User: The target is Immunity protein 26, and the starting design is a 63-residue minibinder.

Target: MKKIIVYPGEIFCIPLFMPKDDWDLKMKLSDEDLDKEFAFGRVIETSSSVLVEIFKKIGSAKTSIDEIVNSGILFSPLLIFWDGVVKKRWRIIGKTENYDKYKHSNYDKLKMIFGVGEDFRLRHFSTKKETPITREEFNGYQFSIVWFPIDLENRILKAIE

Starting binder: MEKYYVKFLKSNGKIYAAVKDENGMLVDTLEVKEGLKEELARLLSEEEMEKAEKELKKFLKKV

Where does the binder sit?

Reply: It covers a patch where the target's nonpolar Trp23, Phe81, Ile145, Trp147 and Phe148 lie among its charged Asp83, Asp151 and Lys158. Three binder strands and a loop face this surface. Every structure and binding outcome here is computed, not measured.

User: What does Leu26Phe do, in a binder loop?

Reply: It is predicted to be severely damaging. Leucine rests against the target's Ile145, Trp147 and Asp151, whereas the mutant cannot be placed reliably. The larger, rigid ring may fit poorly there. The starting design remains the running best.

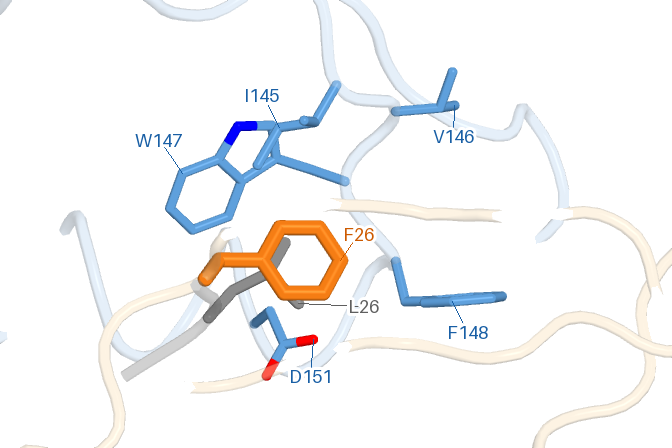
Leu26Phe near target Ile145, Trp147 and Asp151, with the old side chain gray, the new one orange and target residues blue. Only one of the repeated predictions is pictured each time, with dashes for its possible hydrogen bonds; only those that persist from model to model count as bonds in the text.

User: What about Leu9Arg in the first strand, together with the loop mutations Asn12Asp and Val63Ile?

Reply: The modelled interface improves, making this the running best. Arg9 gives up leucine's contact with target Phe81, keeps target Phe148 and forms a salt bridge with target Asp151. Binder Ile63 reaches target Trp23 as binder Lys7 leaves it, and Asp12 has no lasting partner. The charge pairing plausibly helps, but the mutations arrive together, so none can take sole credit.

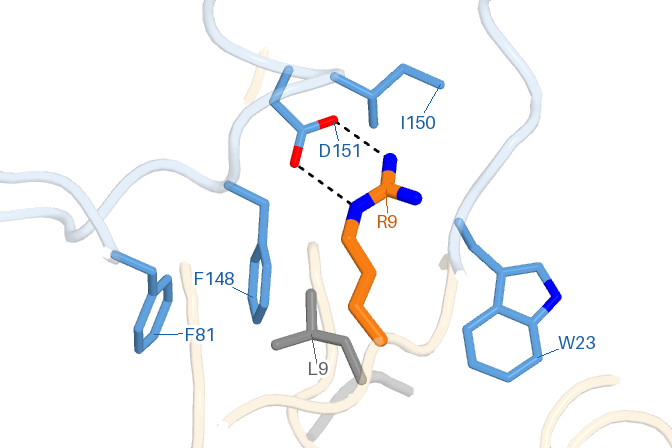
Leu9Arg beside target Phe81, Phe148 and Asp151.

User: And Arg9Thr on that design?

Reply: This mutant is predicted to bind worse, so arginine stays. Threonine still meets target Phe148 but loses the salt bridge, and new contacts elsewhere with target Phe148 and Lys158 apparently do not compensate. That suggests a positive charge near target Asp151 is useful.

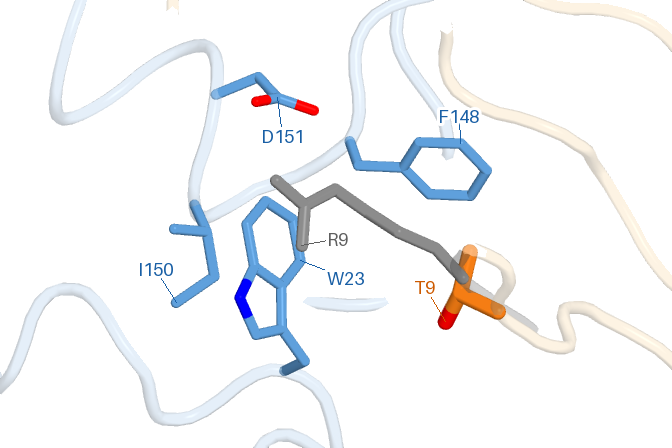
Arg9Thr with target Phe148 and Asp151.

User: How does Lys10Pro fare, in the same strand?

Reply: It is computed to be highly unfavorable and is dropped. Lysine only grazes target Asp83 and Phe148, yet the mutant has no dependable placement. Proline lacks a backbone amide hydrogen and restricts backbone angles, so it probably disrupts the strand.

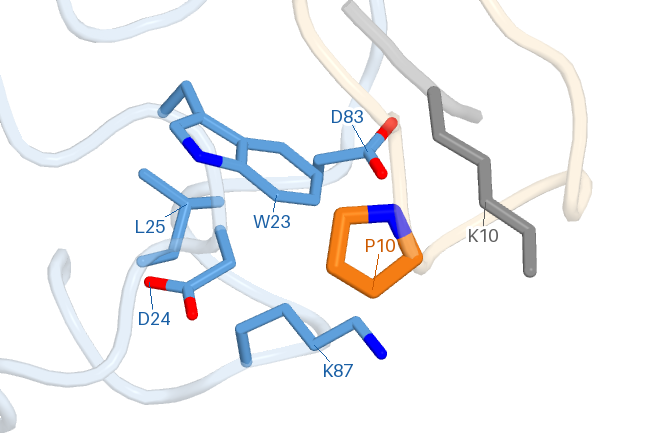
Lys10Pro laid onto the earlier pose, near target Trp23, Asp83 and Lys87.

User: What happens with Ala18Arg, in the second strand?

Reply: It is predicted to be advantageous and joins the running best. Alanine scarcely reaches target Asp151. Arginine forms salt bridges with target Asp22 and Asp151 and lies against target Phe148, while binder Lys7 also meets Asp22. A long side chain with a positive tip seems well suited to an aromatic ring flanked by acids.

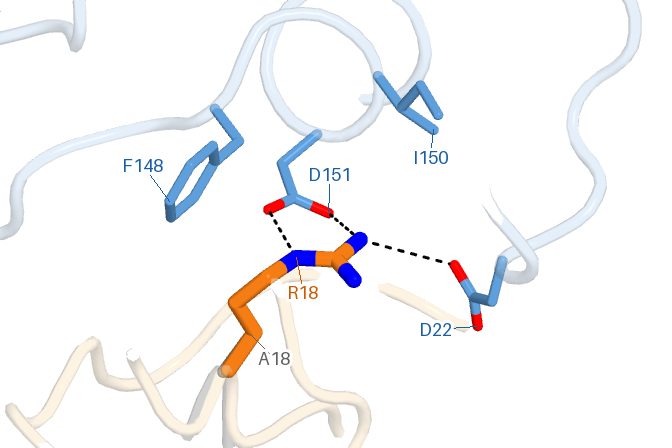
Ala18Arg among target Asp22, Phe148 and Asp151.

User: With that in place, what about Arg9Ala?

Reply: The mutant is predicted to bind better and becomes the running best. With Arg18 present, Arg9 already lacks its salt bridge and only leans on target Phe148. Alanine keeps that contact, though binder Lys7 loses target Asp22. Unlike the earlier threonine mutation, this one probably removes a charge that has become redundant.

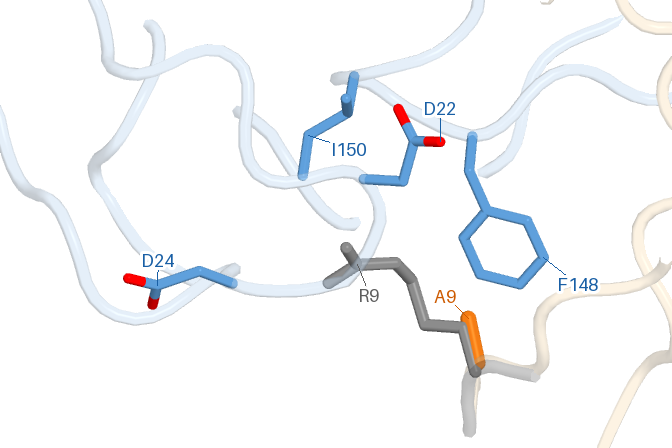
Arg9Ala near target Asp22, Phe148 and Ile150.

User: And Arg42Lys, in the first helix?

Reply: It is predicted to be tolerated, with no gain, and is not kept. Arginine skims target Val116 and Gly117, and lysine skims only the latter, preserving the charge at the interface's edge.

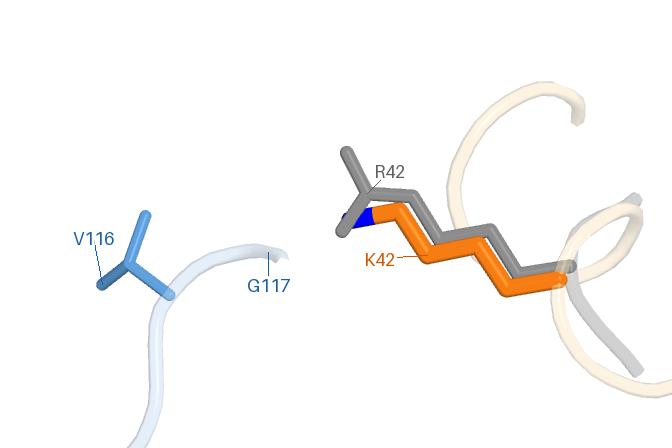
Arg42Lys beside target Val116 and Gly117.

User: What does the loop mutation Asn23Gly do?

Reply: It is computed to be neutral, so asparagine stays. Both residues hydrogen-bond to target Lys158 through their backbone, which likely makes the side chain dispensable.

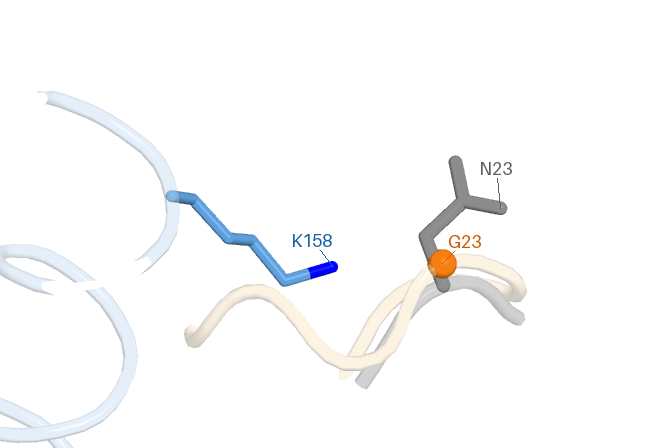
Asn23Gly with target Lys158.

User: How about Met25Glu, in the same loop?

Reply: The modelled interface deteriorates sharply, and methionine is retained. It lies across target Trp147, Arg155 and Lys158, whereas glutamate keeps only Lys158, adding a salt bridge to it. The backbone hydrogen bond from binder Gly24 to target Asn154 also disappears. A charge pair seems a poor substitute for broad nonpolar contact here.

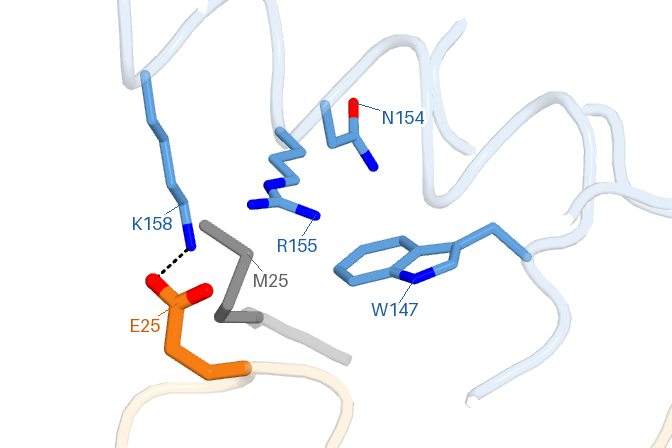
Met25Glu against target Trp147, Asn154, Arg155 and Lys158.

User: And Leu26Gln, next door?

Reply: This mutant is predicted to bind far worse and is set aside. Glutamine keeps leucine's partners and adds a hydrogen bond to the backbone of target Val146, but binder Gly24 loses its bond to target Asn154. Burying a polar amide among nonpolar neighbors may cost more than the new bond returns.

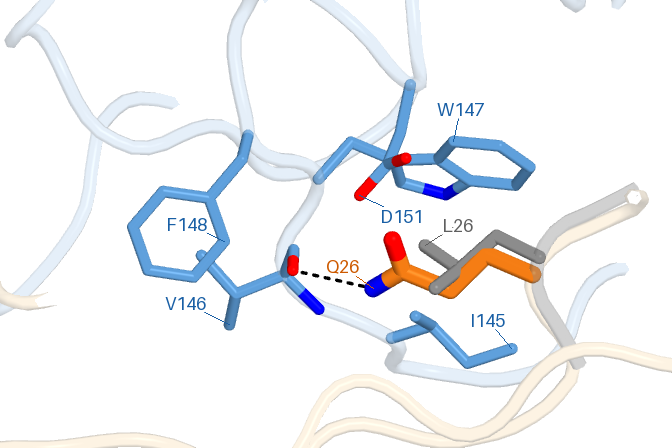
Leu26Gln near target Ile145, Val146, Trp147 and Asp151.

User: What about Gly13Phe, in the loop after the first strand?

Reply: Predicted binding is about the same, and the running best stands. Neither residue engages the target consistently, so the ring apparently has nothing to grip.

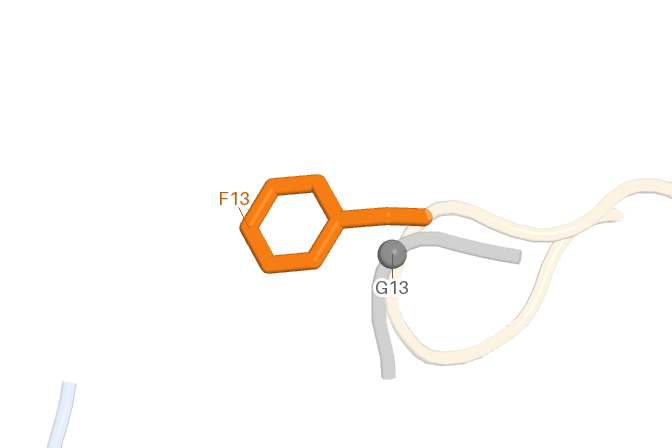
Gly13Phe, with no target residue close enough to draw.

User: And Val27Ile, in the third strand?

Reply: It is predicted to be tolerated without benefit, so valine remains. Both side chains merely brush target Ile145.

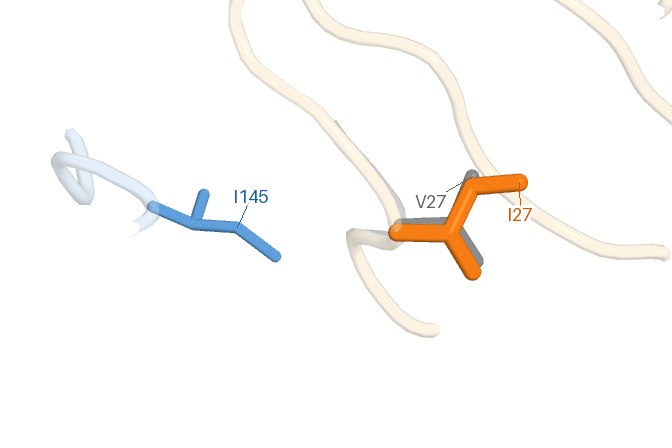
Val27Ile beside target Ile145.

User: How does Arg18Asn fare?

Reply: It is computed to be strongly unfavorable and is discarded. Asparagine touches target Trp23 in place of arginine's partners, target Phe148 and Asp151. Binder Gly24 and Met25 lose target Asn154 and Lys158, respectively. Binder Lys7 gains target Trp23 and binder Lys62 pairs with target Asp24, but these apparently cannot replace arginine's reach and charge.

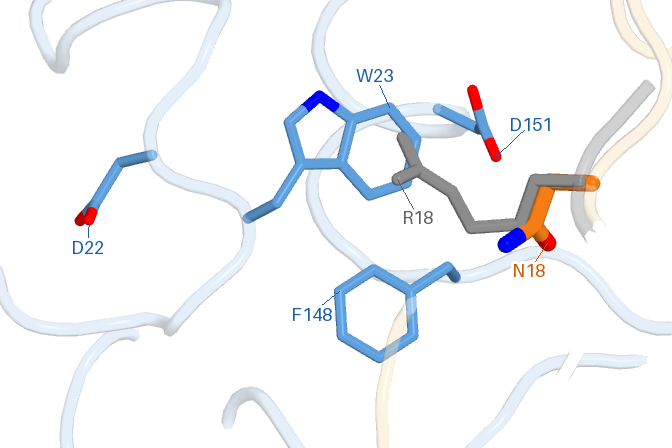
Arg18Asn among target Trp23, Phe148 and Asp151.

User: What does Leu26Phe do on the current running best?

Reply: Again it is predicted to be very damaging, so leucine stays. This time the ring meets target Ile145, Trp147 and Asp151, as leucine does. However, the binder loop loses its backbone hydrogen bonds to target Asn154 and Lys158, and binder Met25 leaves Trp147. The extra bulk probably pushes the loop away.

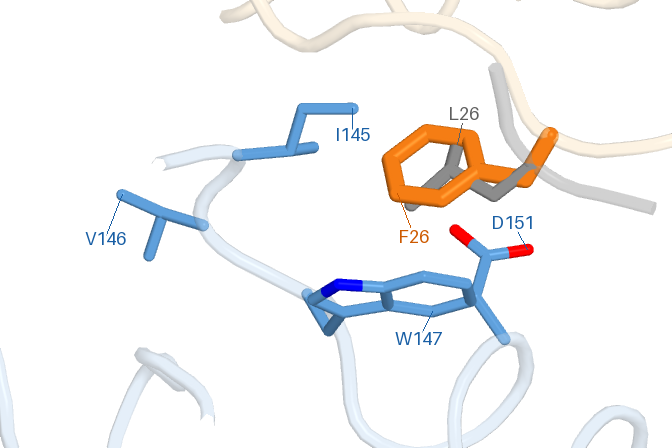
Leu26Phe with target Ile145, Trp147 and Asp151.

User: And Arg18Glu?

Reply: The modelled interface deteriorates greatly, and the mutant is dropped. The binder shifts, leaving glutamate against target Val116 instead of Phe148 and Asp151. The same loop hydrogen bonds vanish, as does binder Met25's contact with target Trp147. Repulsion from Asp151 is a likely cause.

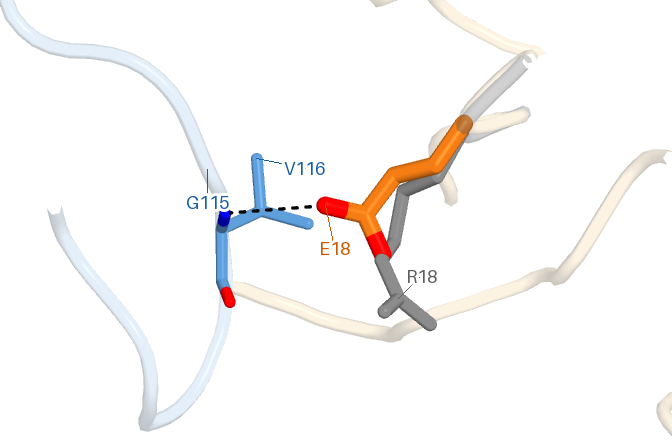
Arg18Glu near target Gly115 and Val116, with the old binder laid onto the new pose.

User: What about the loop mutation Asp12Trp?

Reply: It is computed to make little difference and is not carried forward. Aspartate has no stable partner, and even bulky tryptophan only grazes target Lys3 and Asp83.

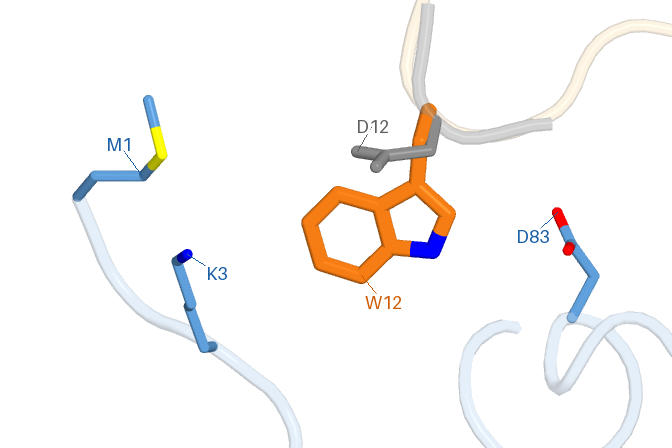
Asp12Trp near target Met1, Lys3 and Asp83.

User: How do Ser11Thr, Asp12Gly and Arg18Leu do together?

Reply: The combination is predicted to bind much worse, leaving the running best unchanged. In the first strand, Thr11 keeps serine's contact with target Phe81 and hydrogen bond to target Asp83, but loses target Phe148, as does binder Tyr16. Gly12 stays unengaged. Leu18 touches target Trp23 and Phe148 but cannot form the salt bridge, and binder Gly24 loses target Asn154. Binder lysines gain contacts with target Trp23 and Asp24. The missing charge at position 18 is a plausible cause, though this mutant does not isolate it.

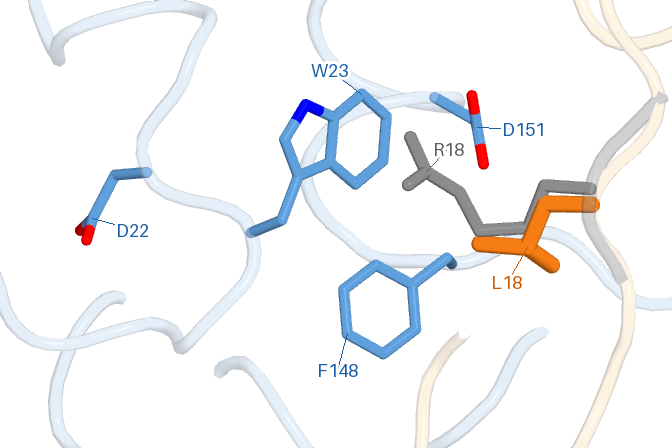
Arg18Leu beside target Trp23, Phe148 and Asp151.

User: And Arg18Gln?

Reply: It is computed to be highly unfavorable, so arginine is retained. Glutamine keeps target Phe148 and replaces the salt bridge to target Asp151 with a hydrogen bond. Binder Gly24 and Met25 lose target Asn154 and Lys158, while binder Lys62 pairs with target Asp24. With the same partners still in reach of position 18, the charge itself appears to matter.

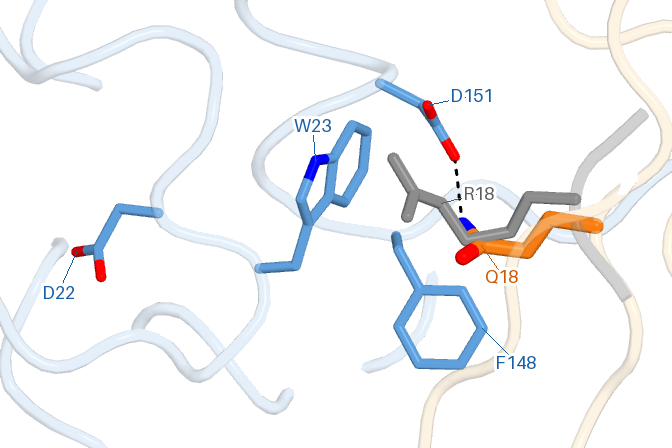
Arg18Gln with target Phe148 and Asp151.

User: Which design comes out best overall?

Reply: The one carrying Leu9Ala, Asn12Asp, Ala18Arg and Val63Ile. It is predicted to bind far better than the start, and its interface is modelled with confidence.

Final binder: MEKYYVKFAKSDGKIYARVKDENGMLVDTLEVKEGLKEELARLLSEEEMEKAEKELKKFLKKI

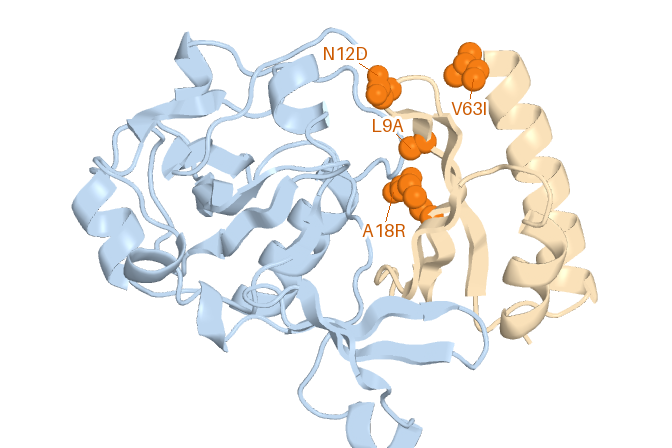
The whole final complex, with the target pale blue, the binder pale orange and side chains that differ from the start as orange spheres.

User: What does this target want from a binder?

Reply: The predictions favor arginine at binder position 18, lying against target Phe148 and pairing with target Asp151, which binder Lys20 also bridges. With that arginine present, small alanine suits position 9 better than another arginine.

In the binder loop, they favor flexible, nonpolar Met25 and aliphatic Leu26 around target Trp147, with the backbone at positions 23 and 24 bonding to target Lys158 and Asn154. Binder Ser11, Tyr16 and Thr29 cover target Phe81, with Ser11 hydrogen-bonding to target Asp83 and Thr29 to the backbone of target Val146. Binder Lys62 rests on target Trp23. These last four binder residues are never varied alone, so their preferences are less certain.

The predictions disfavor neutral or acidic replacements at binder position 18, glutamate at 25, an aromatic ring or polar amide at 26, and proline in the first strand. The single mutations at peripheral positions 12, 13, 27 and 42 make little computed difference.